User: The target is a sulfurtransferase from unclassified Enterobacteriaceae, possibly a single domain of it: MYNKKSQNFFWNKKLAEKIALKEGIILTLDHWEIIYLLRMLYKKFNTIPNVRMLILSLKKKHGNLKGNSTHIFNLFPKGPIQQASKIAGLPKSNICL
The starting design is a 63-residue minibinder: MSRRRRRRRRRLLRLLVAIYEKYSGYIRFAAEQGDEELLEEYTRQYIRLVRKVIRKLREVDAQ

Computed backbone of the complex, before any changes:
């Protein structure tokens, strides 16, 4: 039986910055807050967060001024989950309908 | 059952497992927040996706 806990998930700040540059993004403190939050949520709930989950978590941790759609789309213009999860080194979704 | 039909069926069953794994995380999150409205919304989304895949399975089995 194939083990889903394969542990070759190397990630660090330098790799994240390299991926972000390919996405046209220079990572600021506000970007890092979201990136680390996504990594924590993935570890805790074993799922890549959706936008609603990210917004609610960001509100709780950093307040309403940051925990909103406008803020996260300003930081990740092509899609907050799509871009931020890639930069955060999270696996790709397998759901295809 | 043909080999093509078996492969399509297997793919749809794996998709059901993937949907469950994804939404079990969302539902656990909503429960931890104590957010009944969000819990109901994630449950509704999950059921909608499962029903869509079950319809596709019925189509495969009817061929």
């Amino acid at each position: 039986m194939y083990n889903k806990k394969s542990q070759n998930f190397f990630w660090n700040k330098k790799l994240a910055e390299k991926i972000a540059l390919k996405e046209g993004i220079i990572l600021t403190l506000d970007h890092w807050e979201i990136i680390y939050l996504l990594r924590m949520l993935y570890k805790k709930f074993n799922t890549i967060p959706n936008v609603r989950m990210l917004i609610l978590s960001l509100k709780k941790k950093h307040g309403n001024l940051k925990g909103n759609s406008t803020h996260i789309f300003n930081l990740f213009p092509k899609g907050p989950i799509q871009q931020a999860s890639k930069i955060a080194g999270l696996p790709k979704s397998n759901i295809c309908l | 059952m043909s080999r093509r039909r078996r492969r399509r069926r297997r793919r749809l069953l794996r998709l059901l497992v993937a949907i469950y794994e994804k939404y079990s995380g969302y539902i656990r999150f909503a429960a931890e927040q104590g957010d009944e409205e969000l819990l109901e919304e994630y449950t509704r989304q999950y059921i909608r996706l499962v029903r869509k895949v079950i319809r596709k399975l019925r189509e495969v089995d009817a061929q």
How does it sit on the target?

Reply: Mostly along its first helix. Binder L15, I19 and K22 lie against target I95, in a loop near the chain's end. Binder Y26 covers target T47, P49, N50 and M53, while binder F29 meets the target's helical residues F45, M53 and L56. From the second helix, binder L38 and E41 reach target R52, and binder Y42 meets target N50. All structures and binding outcomes here are computed, not measured.

User: The first trial makes the binder swaps Y26L and Q33Y. Does it bind better or worse than the start?

Reply: Worse; predicted binding drops. Leucine still touches target T47 and M53, but loses the tyrosine's contact with P49 and N50 and its hydrogen bond to the I48 backbone. Binder Y33 trades a hydrogen bond to target K60 for one to S57. Either swap could be responsible, and neither is kept.

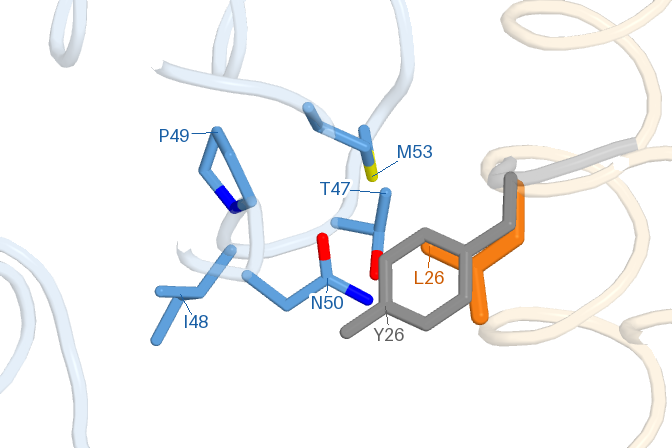
Binder swap Y26L, with the old side chain gray, the new one orange, and target T47, I48, P49, N50 and M53 blue. The close-ups each come from a single predicted structure, whose polar contacts are dashed; only those that persist from model to model count as bonds in the text.

User: Evaluate the effect of E21Q with Y42E on affinity.

Reply: Predicted affinity increases, making this the best design so far. Binder E42 keeps the hydrogen bond to target N50 without the ring's packing, and binder Q21 only brushes target N46 and T47. A smaller, acidic side chain may suit the neighborhood of target R52, though this trial cannot separate the swaps.

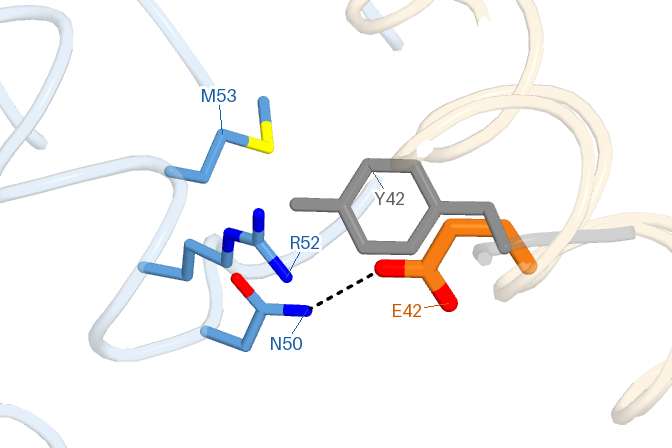
Y42E beside target N50, R52 and M53.

User: Would F29L with E41K hurt the binder's grip?

Reply: Yes, it is expected to weaken binding, so both are dropped. Leucine reaches target F45 and M53 but no longer L56, and lysine forfeits the salt bridge to target R52. Thinner hydrophobic packing and the lost charge pair are both plausible causes.

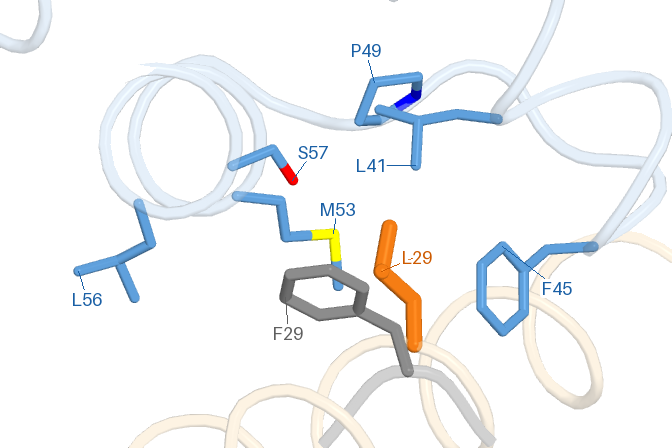
F29L among target L41, F45, M53 and L56.

User: Does K22S with F29H enhance binding?

Reply: No, it sharply reduces predicted binding, and neither swap stays. Binder K22 had touched target T47 and I95, and binder F29 the hydrophobic patch around target F45. The variant cannot be placed reliably, so its contacts are unknown. Histidine may be too polar for that patch, but K22S could contribute.

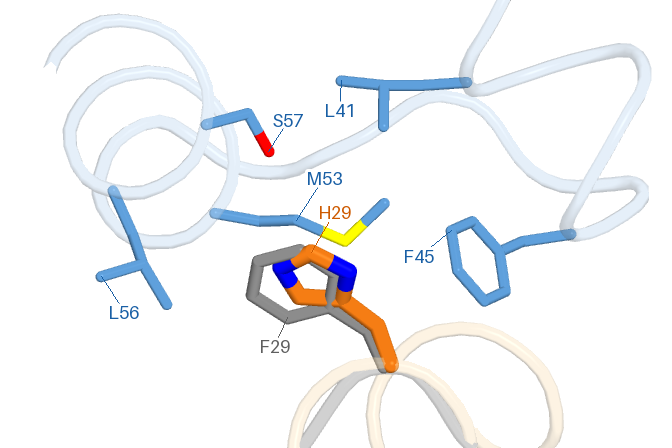
F29H with target F45, M53 and L56.

User: Is E42K alone harmful or helpful to the complex?

Reply: Very harmful in the prediction, so binder E42 stays. The glutamate's hydrogen bond to target N50 gives way to a glancing touch, and binder Y26 also loses contact with that asparagine. A positive charge is probably unwelcome so near target R52.

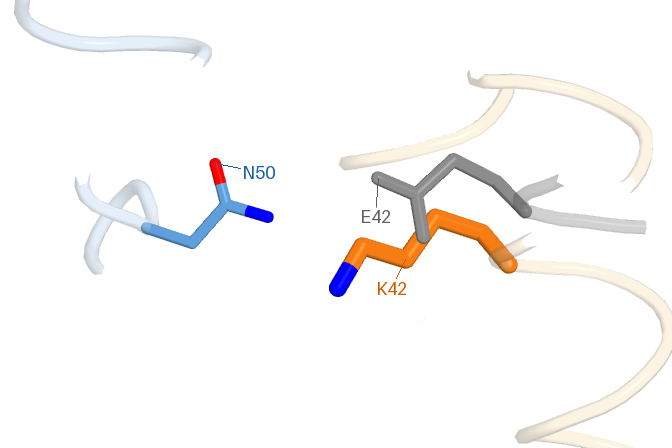
E42K next to target N50.

User: Does F29E bind better or worse than the best design so far?

Reply: Far worse, as modelled, and it is discarded. No trustworthy arrangement of the complex emerges, but this lone swap shows that binder position 29 matters. The likely reason is that a charged carboxylate cannot replace a nonpolar ring against target F45, M53 and L56, where it would have to shed water with little in return.

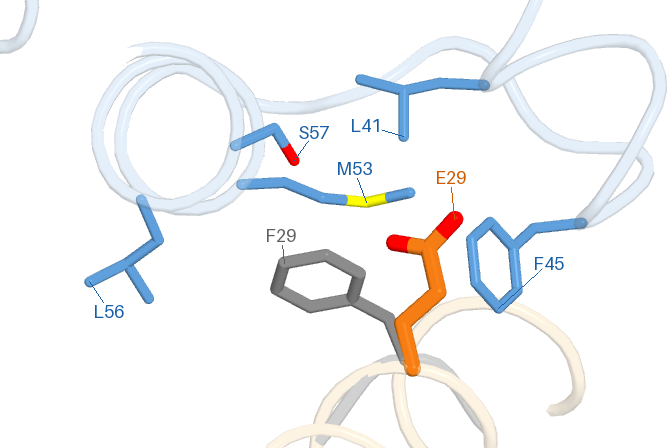
F29E laid onto the earlier design's pose, near target F45, M53 and L56.

User: What do L15F and K22T together do to affinity?

Reply: They have no discernible effect on predicted affinity and are not carried forward. Binder F15 holds on to target I95 but not L97. Threonine, like lysine, rests on target I95 and preserves the backbone hydrogen bond to T47, suggesting that lysine's charge is not essential here.

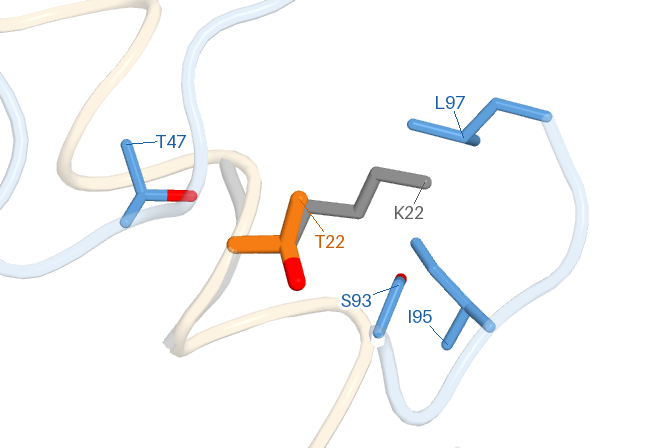
K22T with target T47, S93, I95 and L97.

User: Would L15Y with F29N loosen the binder's hold?

Reply: Yes, predicted binding weakens greatly, and the pair is set aside. Binder L15 had lain against target I95 and L97, and binder F29 against the hydrophobic patch; the new placement is too uncertain to describe. A small polar asparagine would plausibly cover that patch poorly, although the tyrosine's share is unknown.

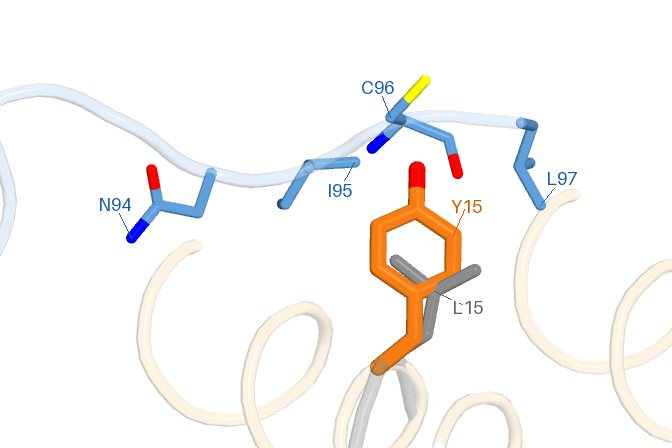
L15Y overlaid on the earlier design's pose, beside target N94, I95, C96 and L97.

User: Does E42S enhance binding?

Reply: Yes, it enhances predicted binding and joins the best design so far. Serine gives up the hydrogen bond to target N50 and has no lasting contact of its own. Target R52 now pairs with binder D35 and E37 instead of E41, and binder Q21 settles against target N46, while hydrogen bonds from binder K22 and Y26 disappear. A small side chain may let the binder seat itself more comfortably.

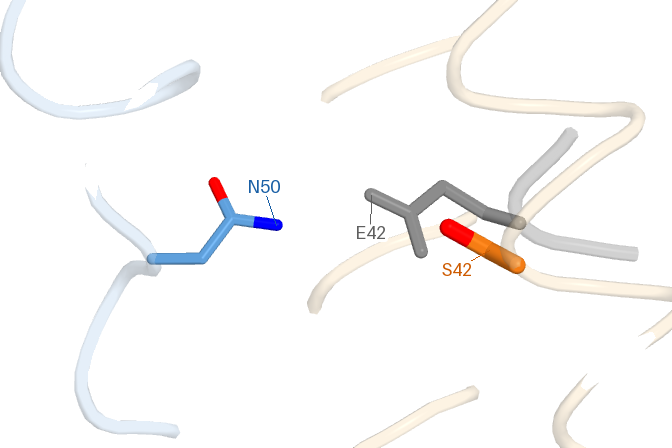
E42S beside target N50.

User: Is Q33A harmful or helpful?

Reply: Helpful, by the prediction, so it is carried forward. Glutamine, late in the first helix, had touched and hydrogen-bonded to target K60. Alanine makes no persistent contact, and binder L38 also leaves target R52. These contact changes do not explain the gain.

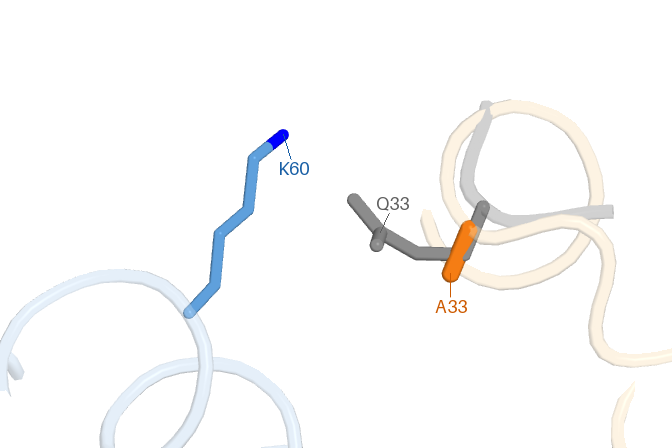
Q33A near target K60.

User: Is binding better or worse with Y26L and E37D?

Reply: Far worse; computed binding falls steeply, and neither is kept. Binder Y26 had spanned target T47, N50 and M53, whereas leucine reaches only M53. The shorter aspartate merely grazes target R52, losing the salt bridge. Both swaps shorten the binder's reach, and this trial alone cannot divide the blame.

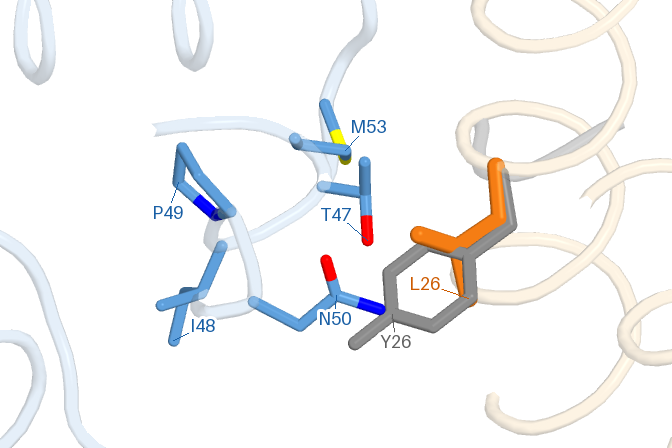
Y26L against target T47, N50 and M53.

User: Evaluate K22Q with E36D.

Reply: Predicted affinity decreases, so the pair is dropped. Binder Q22 stays against target I95 and adds a hydrogen bond to S93 and a backbone one to T47. Binder position 36 has no regular partner either way. Elsewhere, binder Q21 loses its bond to the target N46 backbone and binder L38 leaves target M53, which may outweigh the additions.

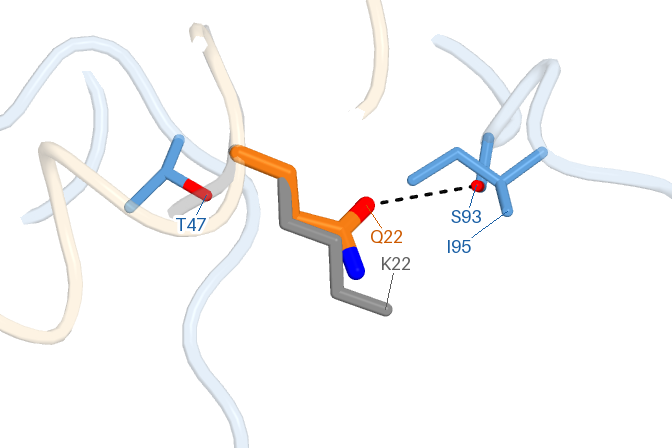
K22Q with target T47, S93 and I95.

User: Would Q21E with V60L hurt the grip?

Reply: No, binding is expected to hold steady, and the best design so far stands. Glutamate loses the hydrogen bond to the target N46 backbone and only skims N46 and T47, while binder position 60 stays off the interface. That bond appears dispensable, hinting that Y42E mattered more than E21Q earlier.

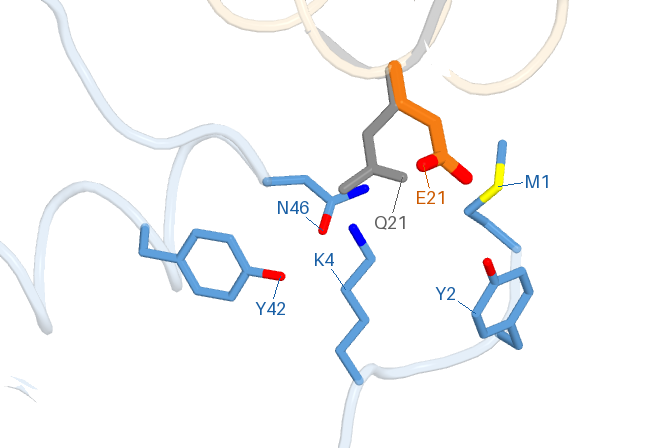
Q21E near target M1, Y2, K4, Y42 and N46.

User: Do L15H and Y26H enhance binding?

Reply: No, they reduce modelled binding and are not adopted. Binder H15 leaves target I95 and L97 for C96 and a hydrogen bond to the N94 backbone. Binder H26 retains the tyrosine's partners and bonds to the target I48 backbone. Histidine may supply too little hydrophobic surface at either site.

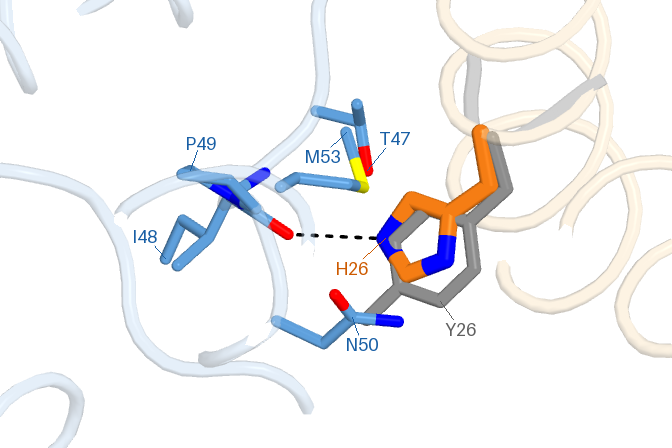
Y26H among target T47, I48, N50 and M53.

User: Is Y26M with K52I harmful or helpful?

Reply: Harmful, as predicted from the structure, so neither stays. Methionine touches target M53 but lets go of T47 and N50, while binder I52 meets target L97 just as the lysine did. This suggests that a flexible chain covers the target loop less well than a flat ring, though Y26M is not isolated.

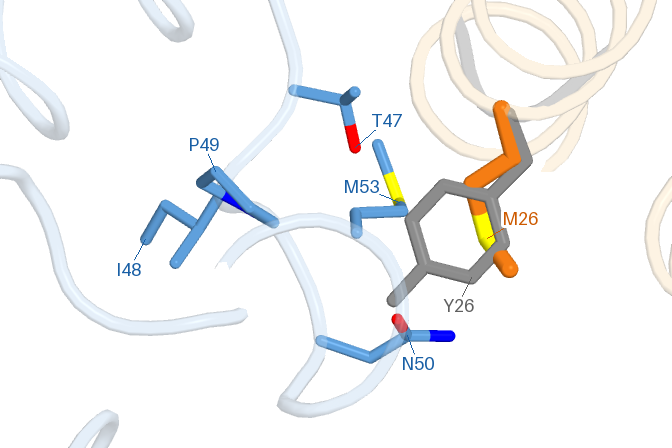
Y26M beside target T47, N50 and M53.

User: Does L38K bind better or worse than the best design so far?

Reply: Far worse in the prediction, so leucine remains. In the second helix, it had nestled against target M53. Lysine lies along target R52 instead, binder E37 loses its salt bridge to that arginine, and binder Y26 and F29 each lose some packing. As with E42K, a positive charge near target R52 is a likely problem.

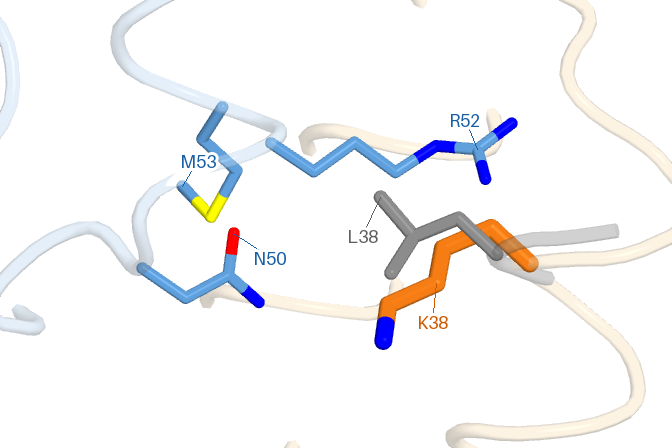
L38K with target N50, R52 and M53.

User: How does K22Q with L49M affect affinity?

Reply: Computed affinity decreases, and both are left behind. Binder M49 makes fuller contact with target L97 than leucine did, and binder Q22 adds the backbone bond to target T47 while keeping I95. Again, binder Q21 loses its bond to target N46 and binder L38 leaves target M53. The repetition casts suspicion on K22Q, but it never appears alone.

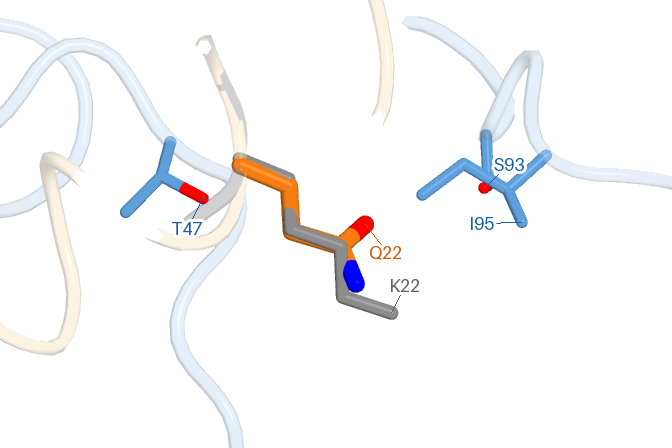
K22Q alongside target T47, S93 and I95.

User: Would E37D by itself hurt the grip?

Reply: No, predicted binding holds about steady, and binder E37 is retained. Its salt bridge to target R52 dwindles to a faint touch, perhaps tolerated because binder D35 also pairs with that arginine. This points to Y26L as the main cause of the large loss when the two swaps came together.

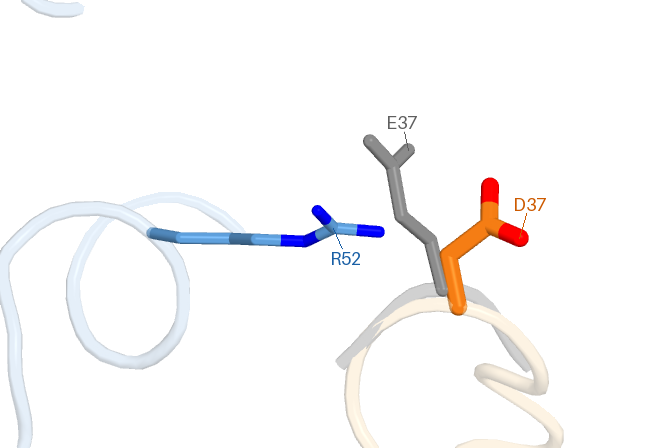
E37D next to target R52.

User: Which design comes out best overall?

Reply: The one carrying E21Q, Q33A and Y42S, the last reached by way of glutamate. It is predicted to bind far better than the start, with a confidently modelled interface.
Its sequence is: MSRRRRRRRRRLLRLLVAIYQKYSGYIRFAAEAGDEELLEESTRQYIRLVRKVIRKLREVDAQ

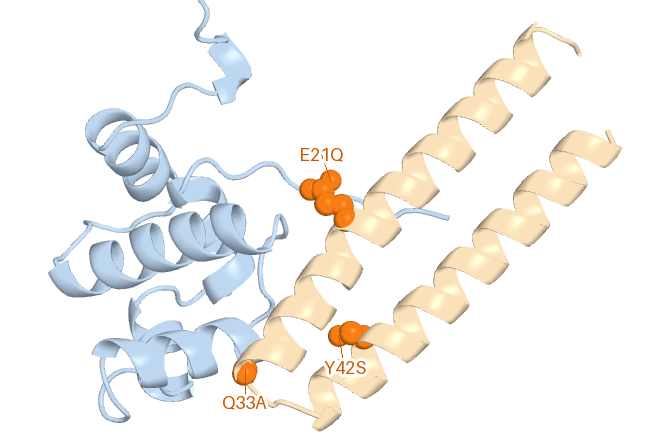
The whole final complex, with the target pale blue, the binder pale orange, and side chains that differ from the start as orange spheres.

User: What does this target want from a binder?

Reply: The predictions favor aromatic anchors on the first helix: binder F29 against target L41, F45, M53 and L56, and binder Y26 across target T47, N50 and M53. Every variant replacing either fares worse, and all with a polar or charged residue at 29 fare far worse, though most include a second swap.

Around target R52 and M53, they favor hydrophobic binder L38 and acidic neighbors such as D35 and E37, with aspartate also tolerated at 37. Small side chains suit binder positions 33 and 42, even at the cost of hydrogen bonds. At target I95 and L97, they favor nonpolar contact from binder L15 and the long side chains of K22 and K52, with F15 and T22 tolerated together.

They argue against lysine at binder position 38 or 42, polar residues at 29, losing the tyrosine at 26 and, less certainly, glutamine at 22. Added hydrogen bonds alone are a poor guide to predicted affinity for this target.